Biochemist: The binder here is a nanobody, and the surface it covers is a continuous stretch of helix plus a neighbouring β-strand region. The helical part runs from A35 to Q58 and includes H46, S50 and F51. The strands supply S64, R66, R70, I71 and Y73, with R69 in a loop. The target is a bacterial ArsR/SmtB family transcription factor, possibly just one domain of it. Residues are numbered sequentially along each chain.

Target sequence: MDIISALSAFNALSQETRLGIFRLLVEHGMEGAAAGVLSDTLDIPHNTLSFHLSHLSQAGLVTSQRDGRRIIYKANLDAMQSLVGF

Starting nanobody: QVKLEESGGGLVQAGRSLRLSCAASEHTFSAYWMGWFRQAPGKERESVAVIDMSGSNPSYADSVKGRFTISRDNAKKTLYLQMNSLKPEDTAVYYCAALDDYYEDWDSWGQGTQVTVSS

Co-folded model of the target and the binder:
Amino acid sequence: MDIISALSAFNALSQETRLGIFRLLVEHGMEGAAAGVLSDTLDIPHNTLSFHLSHLSQAGLVTSQRDGRRIIYKANLDAMQSLVGF
Amino acid sequence: QVKLEESGGGLVQAGRSLRLSCAASEHTFSAYWMGWFRQAPGKERESVAVIDMSGSNPSYADSVKGRFTISRDNAKKTLYLQMNSLKPEDTAVYYCAALDDYYEDWDSWGQGTQVTVSS
Repeated sequence: MDIISALSAFNALSQETRLGIFRLLVEHGMEGAAAGVLSDTLDIPHNTLSFHLSHLSQAGLVTSQRDGRRIIYKANLDAMQSLVGF
Repeated sequence: QVKLEESGGGLVQAGRSLRLSCAASEHTFSAYWMGWFRQAPGKERESVAVIDMSGSNPSYADSVKGRFTISRDNAKKTLYLQMNSLKPEDTAVYYCAALDDYYEDWDSWGQGTQVTVSS
């Protein structure tokens, strides 16, 4: 992991909502969670959730898988492990 | 919902290329999965290509793999479809669409741009 990627990841996690989203996705593990589950569990508006998910995704901390019209979001644990080892 | 407007369609000879653009007006463009769809006369609308929020994970219908490339520029709020090696079978109205991941539906659509591929 280079310094620019590490700074992007630290920046993404340095916000209360994004840290909360990331931690919740870690709890969901390999199954991940849909946006509705995240929004409802964290009790935040879905447009606010989408904004923060986009930031986490651009930082490489969140991955996603499409099953038709359903998007499943997952924590990128390899990226987190790389950040810890940086 | 997001307002979407396609451009770049037209008449083109088989074997040639076209690039379609889809402009979004909303600052939340980067929060949407985006897709290109097409509808030929007398046929149902079909998915052509889909791309994730980051632009890193494109997927394609089998009929266009290796010929079409979906991409996005989040800073410009624009979605692209590069269409190479066009065939008459690619003739259709092409639509861009945004996926609402909360409601799990393609709920924002452009008006479409006509692509006609002649022999």

Biochemist: How far can we trust what follows?

Structural biologist: The structures are computed models, and computation, not measurement, also decides whether a mutation is said to strengthen, weaken or preserve binding. Whether any of these nanobodies really binds is unknown.

Biochemist: Take A31D with D52E, in CDR1 and CDR2.

Structural biologist: The binder's A31 sits against the target's S50, while D52 only grazes S64. The mutant is expected to be a much weaker binder, and the model finds no reliable placement for it, so there are no new contacts to read. A charge where a small, apolar side chain sat is a plausible cause, but the pair isn't separated.

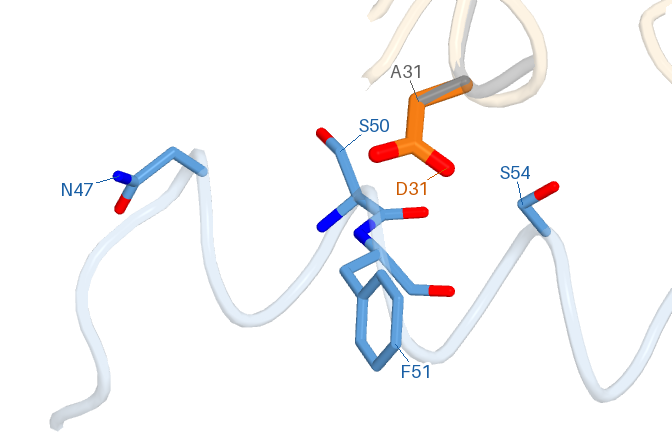
A31D laid onto the earlier design's pose, old side chain gray, new one orange and target residues N47, S50, F51 and S54 blue. The close-ups each come from a single predicted structure, whose polar contacts are dashed; the discussion ignores those that don't recur across predictions.

Biochemist: From the same starting design, what about S59Y with D101E?

Structural biologist: S59, in CDR2, is at the edge of the target's R66. D101, in CDR3, lies against A35, I71 and Y73 and hydrogen-bonds to Y73. This mutant is a far poorer predicted binder, again without a dependable pose. E keeps D's negative charge, so the contacts alone don't explain the result.

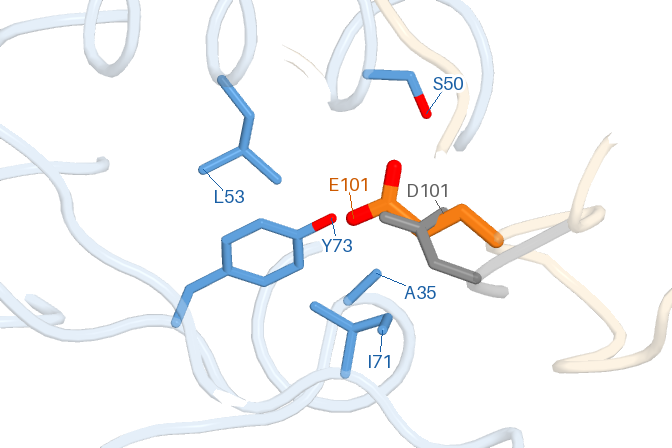
D101E laid onto the earlier design's pose, with target residues A35, S50, L53, I71 and Y73.

Biochemist: And S30Y with D101W?

Structural biologist: S30, in CDR1, hydrogen-bonds to the target's S54 through both backbone and side chain; D101 has the contacts I just described. Predicted binding drops sharply, and the interface can't be modelled with confidence. W is much bulkier than D and has no negative charge, which probably hurts beside Y73.

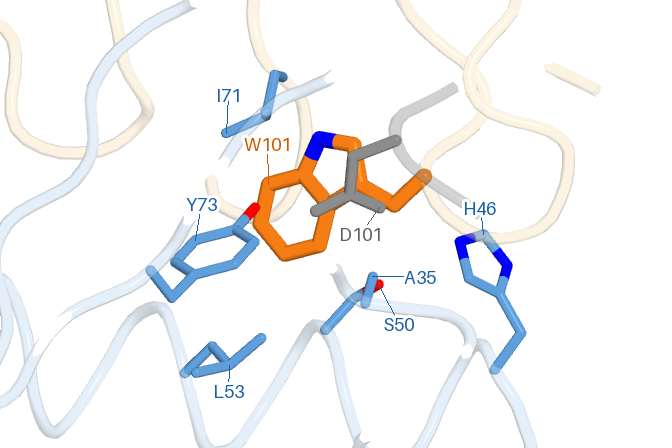
D101W, with target residues A35, H46, S50, L53, I71 and Y73.

Biochemist: Now A31T with Y102Q.

Structural biologist: A31 touches the target's S50, and Y102, in CDR3, covers G36, S39 and H46. The mutant is expected to be a much weaker binder, with no trustworthy pose. Q has no aromatic ring to cover that patch, a likely factor, though A31T changes at the same time.

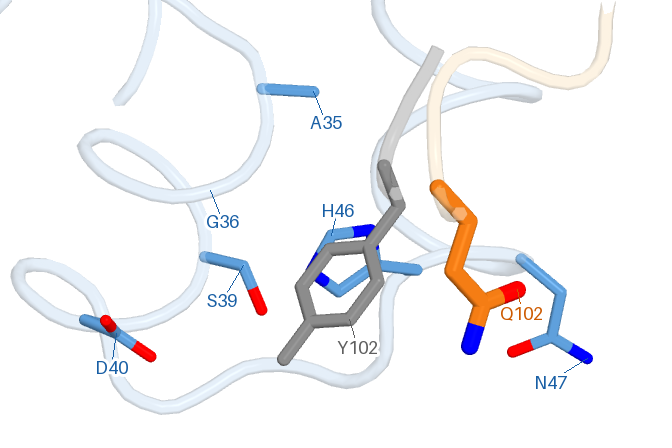
Y102Q, with target residues A35, G36, S39, D40, H46 and N47.

Biochemist: Next door in CDR3, Y103F with E104V?

Structural biologist: Y103 makes only slight contact with the target's H46. E104 packs against R69 and R70 and forms a salt bridge with R70. Together the mutations give a far poorer predicted binder whose position stays unresolved. V can't offer a charge to the arginines, which may well matter.

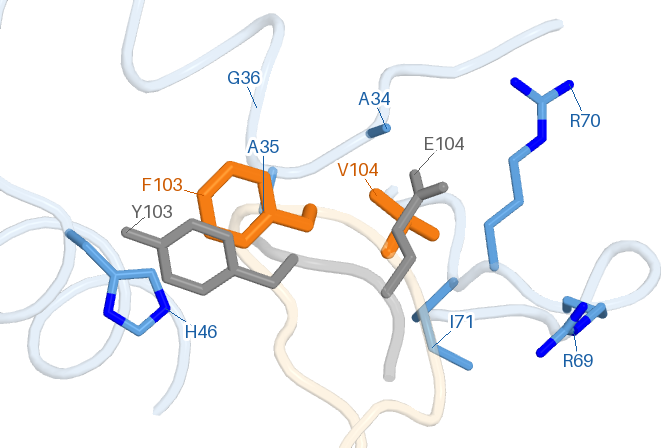
E104V and Y103F, with target residues A34, A35, G36, H46, R69, R70 and I71.

Biochemist: D101F with E104D?

Structural biologist: D101 is the residue bonded to the target's Y73, and E104 the one paired with R70. The outcome is a large predicted loss, and the model can't place the mutant securely. F removes the charge at 101, a reasonable suspect, while D keeps the charge at 104 on a shorter side chain.

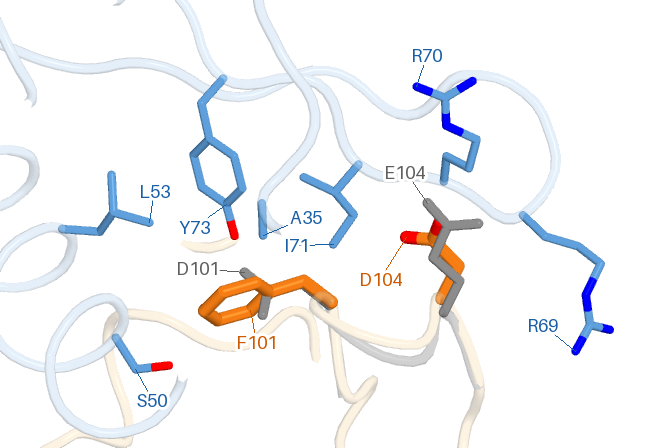
D101F and E104D, with target residues A35, S50, L53, R69, R70, I71 and Y73.

Biochemist: S30R with S54A, in CDR1 and CDR2?

Structural biologist: S30 bonds to the target's S54; the binder's own S54 barely reaches S57. This mutant is a better predicted binder, so both mutations enter the working design. R30 now lies against F51 and still hydrogen-bonds to the target's S54, while A54 packs on S57. The longer R side chain probably helps reach F51, but the two mutations can't be credited separately.

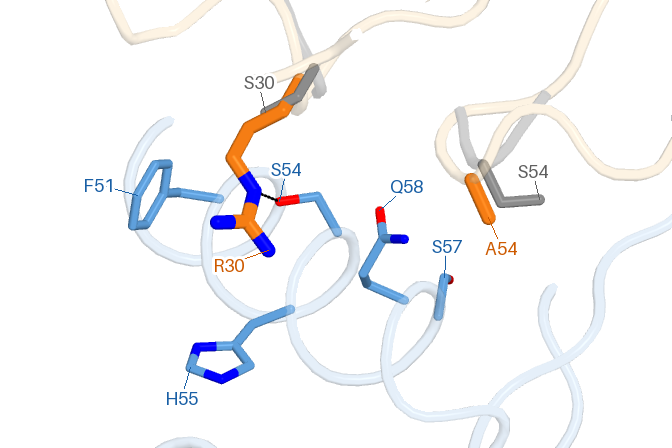
S30R and S54A, with target residues F51, S54, H55, S57 and Q58.

Biochemist: On that working design, Y102W with Y103V.

Structural biologist: Y102 still covers the target's G36, S39 and H46, and Y103 now both packs on H46 and hydrogen-bonds to it. The mutant is expected to bind much more weakly, with no settled pose. W keeps an aromatic ring but is larger, and V has no ring at all; either could be at fault.

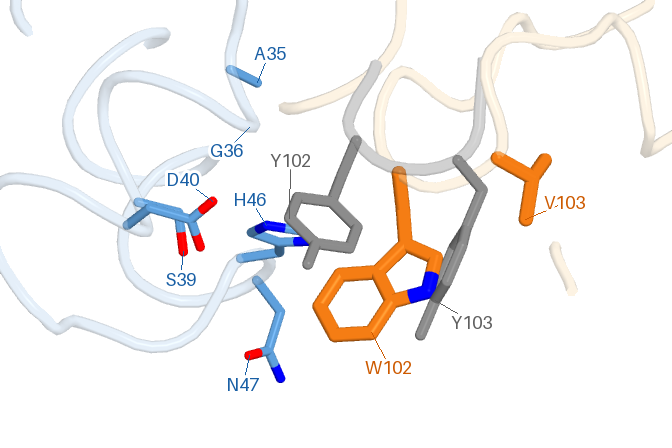
Y102W and Y103V, with target residues A35, G36, S39, D40, H46 and N47.

Biochemist: A31P with Y103F?

Structural biologist: A31 rests on the target's S50, and Y103 has its packing and hydrogen bond with H46. Again the prediction is far worse, and no firm pose emerges. P stiffens the backbone and F lacks Y's hydroxyl, so there are two candidate causes and no way to choose.

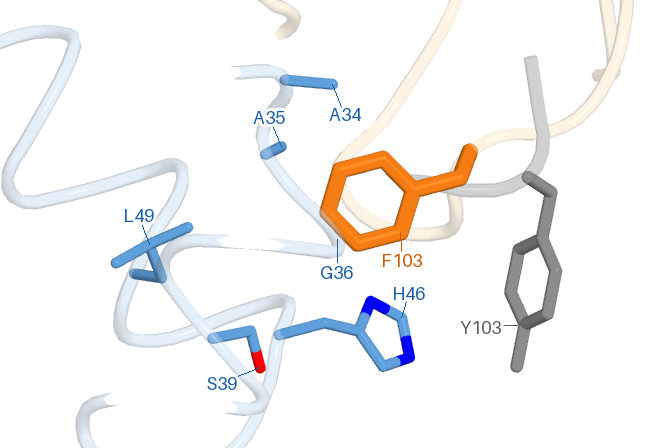
Y103F laid onto the earlier design's pose, with target residues A34, A35, G36, S39, H46 and L49.

Biochemist: N57S with Y102I?

Structural biologist: N57, in CDR2, brushes the target's S64, whereas Y102 has its broad contact with G36, S39 and H46. The mutant is a much poorer predicted binder, and its contacts can't be read. I is apolar but not aromatic, so losing the ring is the likelier problem.

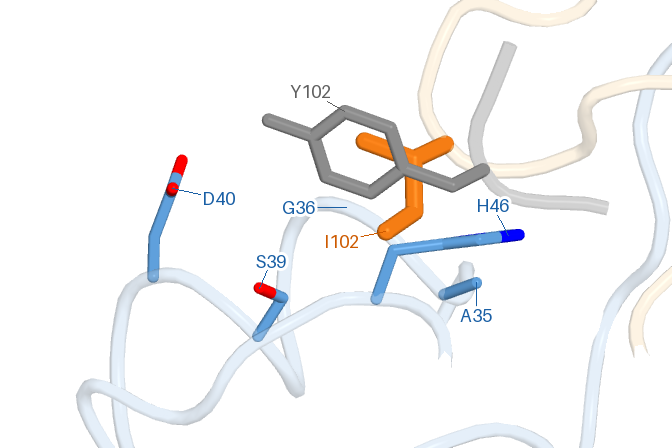
Y102I, with target residues A35, G36, S39, D40 and H46.

Biochemist: R30V with D101E?

Structural biologist: R30 packs on the target's F51 and bonds to S54. D101 touches A35, I71 and Y73, with hydrogen bonds to S50 and Y73. The pair is expected to be a stronger binder, and the working design takes both. V30 stays on F51, and its backbone now bonds to S54. E101 keeps its packing and the Y73 bond but loses the one to S50. Apolar V probably suits F51, though E101 arrives with it.

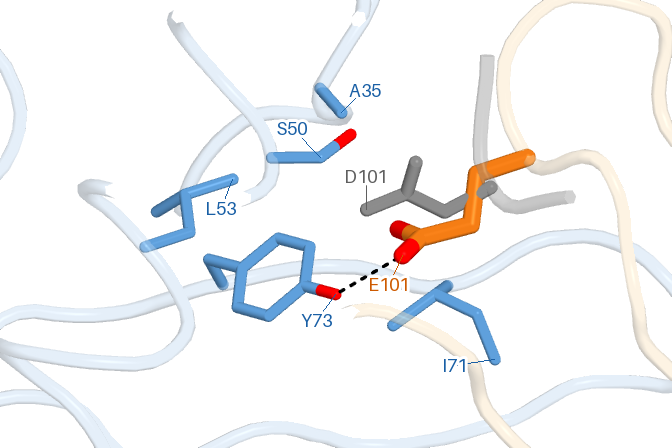
D101E, with target residues A35, S50, L53, I71 and Y73.

Biochemist: Then E101D, restoring the original residue, with D105E.

Structural biologist: E101 packs on the target's A35, I71 and Y73 and bonds to Y73; D105 forms a salt bridge with R69. This mutant is predicted to bind better still, and becomes the working design. D101 regains its hydrogen bond to S50, while E105 barely meets R69. Y102 returns to S39 and Y103 to H46. The regained S50 bond may contribute, but the gain belongs to the pair.

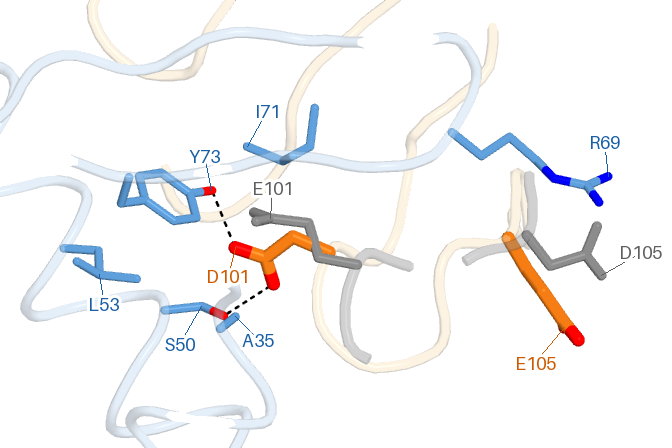
E101D and D105E, with target residues A35, S50, L53, R69, I71 and Y73.

Biochemist: S59Q with Y102T?

Structural biologist: S59 now hydrogen-bonds to the target's R66, and Y102 covers G36, S39 and H46. Predicted binding falls steeply, and no pose can be relied on. T is small and has no ring, which plausibly uncovers the patch around H46.

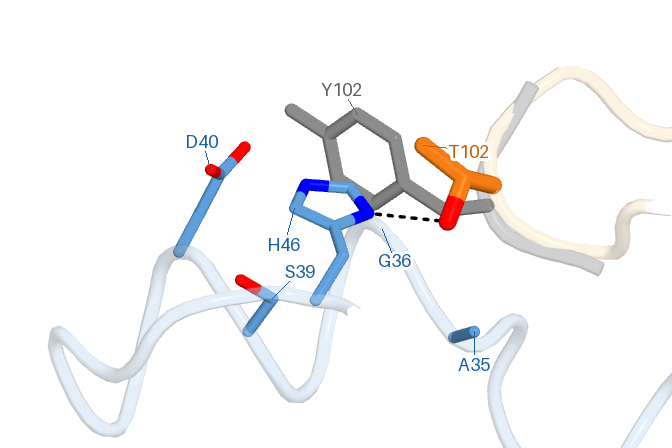
Y102T, with target residues A35, G36, S39, D40 and H46.

Biochemist: V30S with L99F?

Structural biologist: V30 packs on the target's F51, with its backbone bonded to S54; L99, in CDR3, packs on R69 and I71. The mutant is expected to be a far weaker binder, lacking a credible pose. The starting design carries S30 and is still placed confidently, so bulkier F99 is the natural suspect, though untested alone.

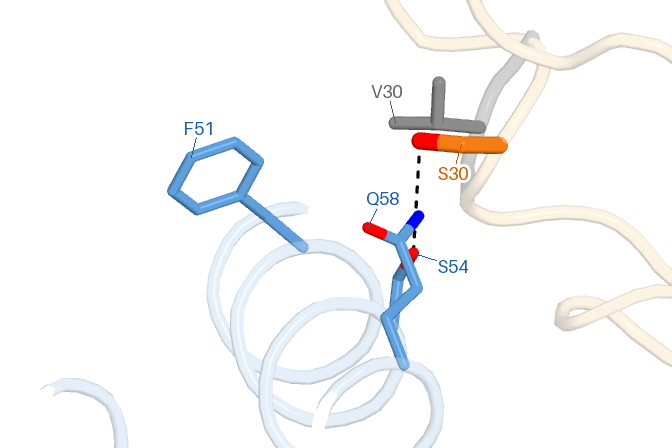
V30S, with target residues F51, S54 and Q58.

Biochemist: Y103H with E104D?

Structural biologist: Y103 packs on the target's H46. E104 packs on R69 and R70, and its backbone bonds to R69. The result is a much poorer predicted binder with no clear placement. H is smaller than Y and D shorter than E, so reduced reach at either position could be the cause.

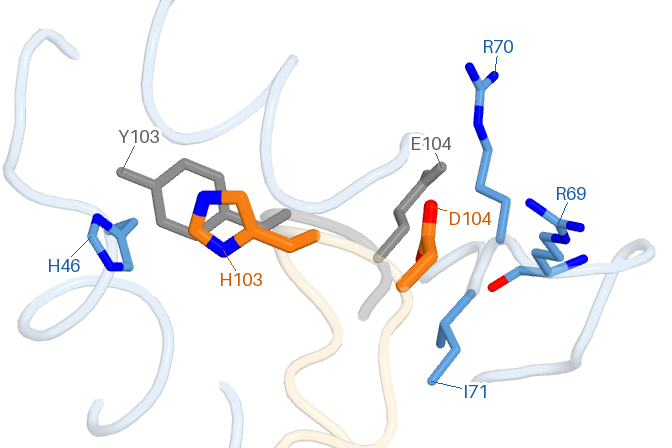
E104D and Y103H, with target residues H46, R69, R70 and I71.

Biochemist: W33F with N57D?

Structural biologist: W33, in CDR1, spans the target's S64, R66 and I71 and hydrogen-bonds to Y73. N57's side chain bonds to the backbone of S64. The pair is predicted to cost a great deal of binding, and the model reaches no stable answer on the pose. F is smaller than W and can't hydrogen-bond through its side chain, a probable handicap.

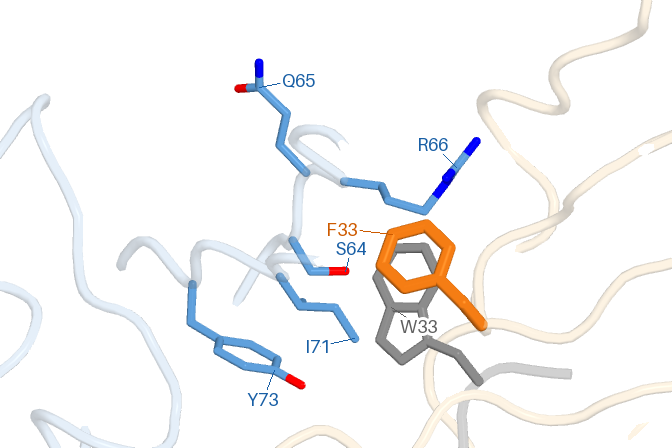
W33F, with target residues S64, Q65, R66, I71 and Y73.

Biochemist: And Y103T with E104D?

Structural biologist: The old contacts are Y103 on the target's H46 and E104 on R69 and R70. This mutant, too, is expected to be a much weaker binder, but here its contacts can be read. T103 has no lasting contact with the target, probably because it lacks a ring to lie on H46. D104 stays on both arginines and bonds to the backbone of I71. Elsewhere, W33 loses its bond to Y73, and V50 and S59 both lose R66.

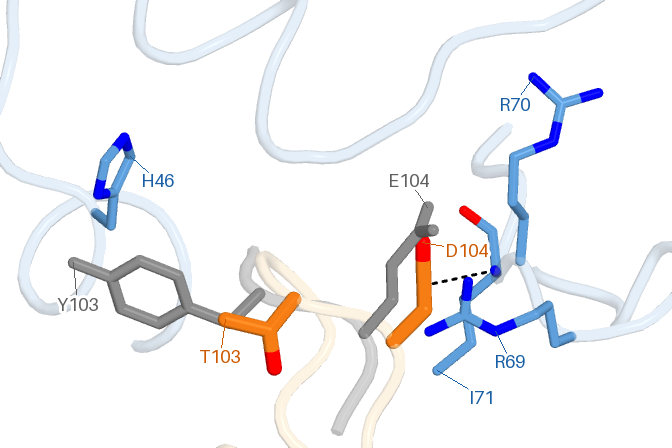
E104D and Y103T, with target residues H46, R69, R70 and I71.

Biochemist: So which design stands at the end?

Structural biologist: The one combining S30V, S54A and D105E, with D101 back as it began. It is a far better predicted binder than the starting design, and its modelled interface is confident.

Final nanobody: QVKLEESGGGLVQAGRSLRLSCAASEHTFVAYWMGWFRQAPGKERESVAVIDMAGSNPSYADSVKGRFTISRDNAKKTLYLQMNSLKPEDTAVYYCAALDDYYEEWDSWGQGTQVTVSS

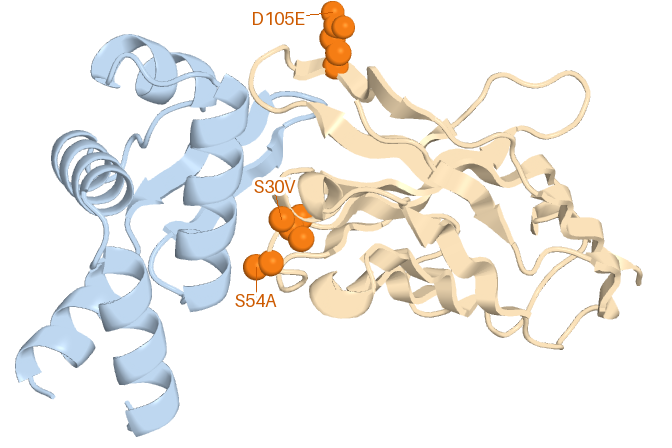
The whole final complex, target pale blue and binder pale orange, with the side chains that differ from the start as orange spheres.

Biochemist: What does this target want from a binder?

Structural biologist: The predictions favor Y at 102, over the target's G36, S39 and H46: Q, W, I and T all appear in failing pairs. Y is also favored at 103, beside H46, where F, V, H and T fare no better. At 101, near S50 and Y73, they favor a compact acid. E is accepted in one pair but not another, while W and F appear only in losing ones. E at 104 suits the arginines R69 and R70; V and the shorter D occur only in failures.

W33 seems worth keeping across S64, R66, I71 and Y73, and so does a small A at 31 against S50. CDR1 position 30 is more forgiving: R and then V, both touching F51, come with gains. A54 also arrives with a gain, and the salt bridge from D105 to R69 appears dispensable.

What to avoid, then, is losing the rings at 102 and 103, putting bulky aromatics at 101, or adding charge or stiffness at 31. Be wary, too, of changing S59 or L99. Every mutation was tried alongside another, so these are leanings, not isolated effects.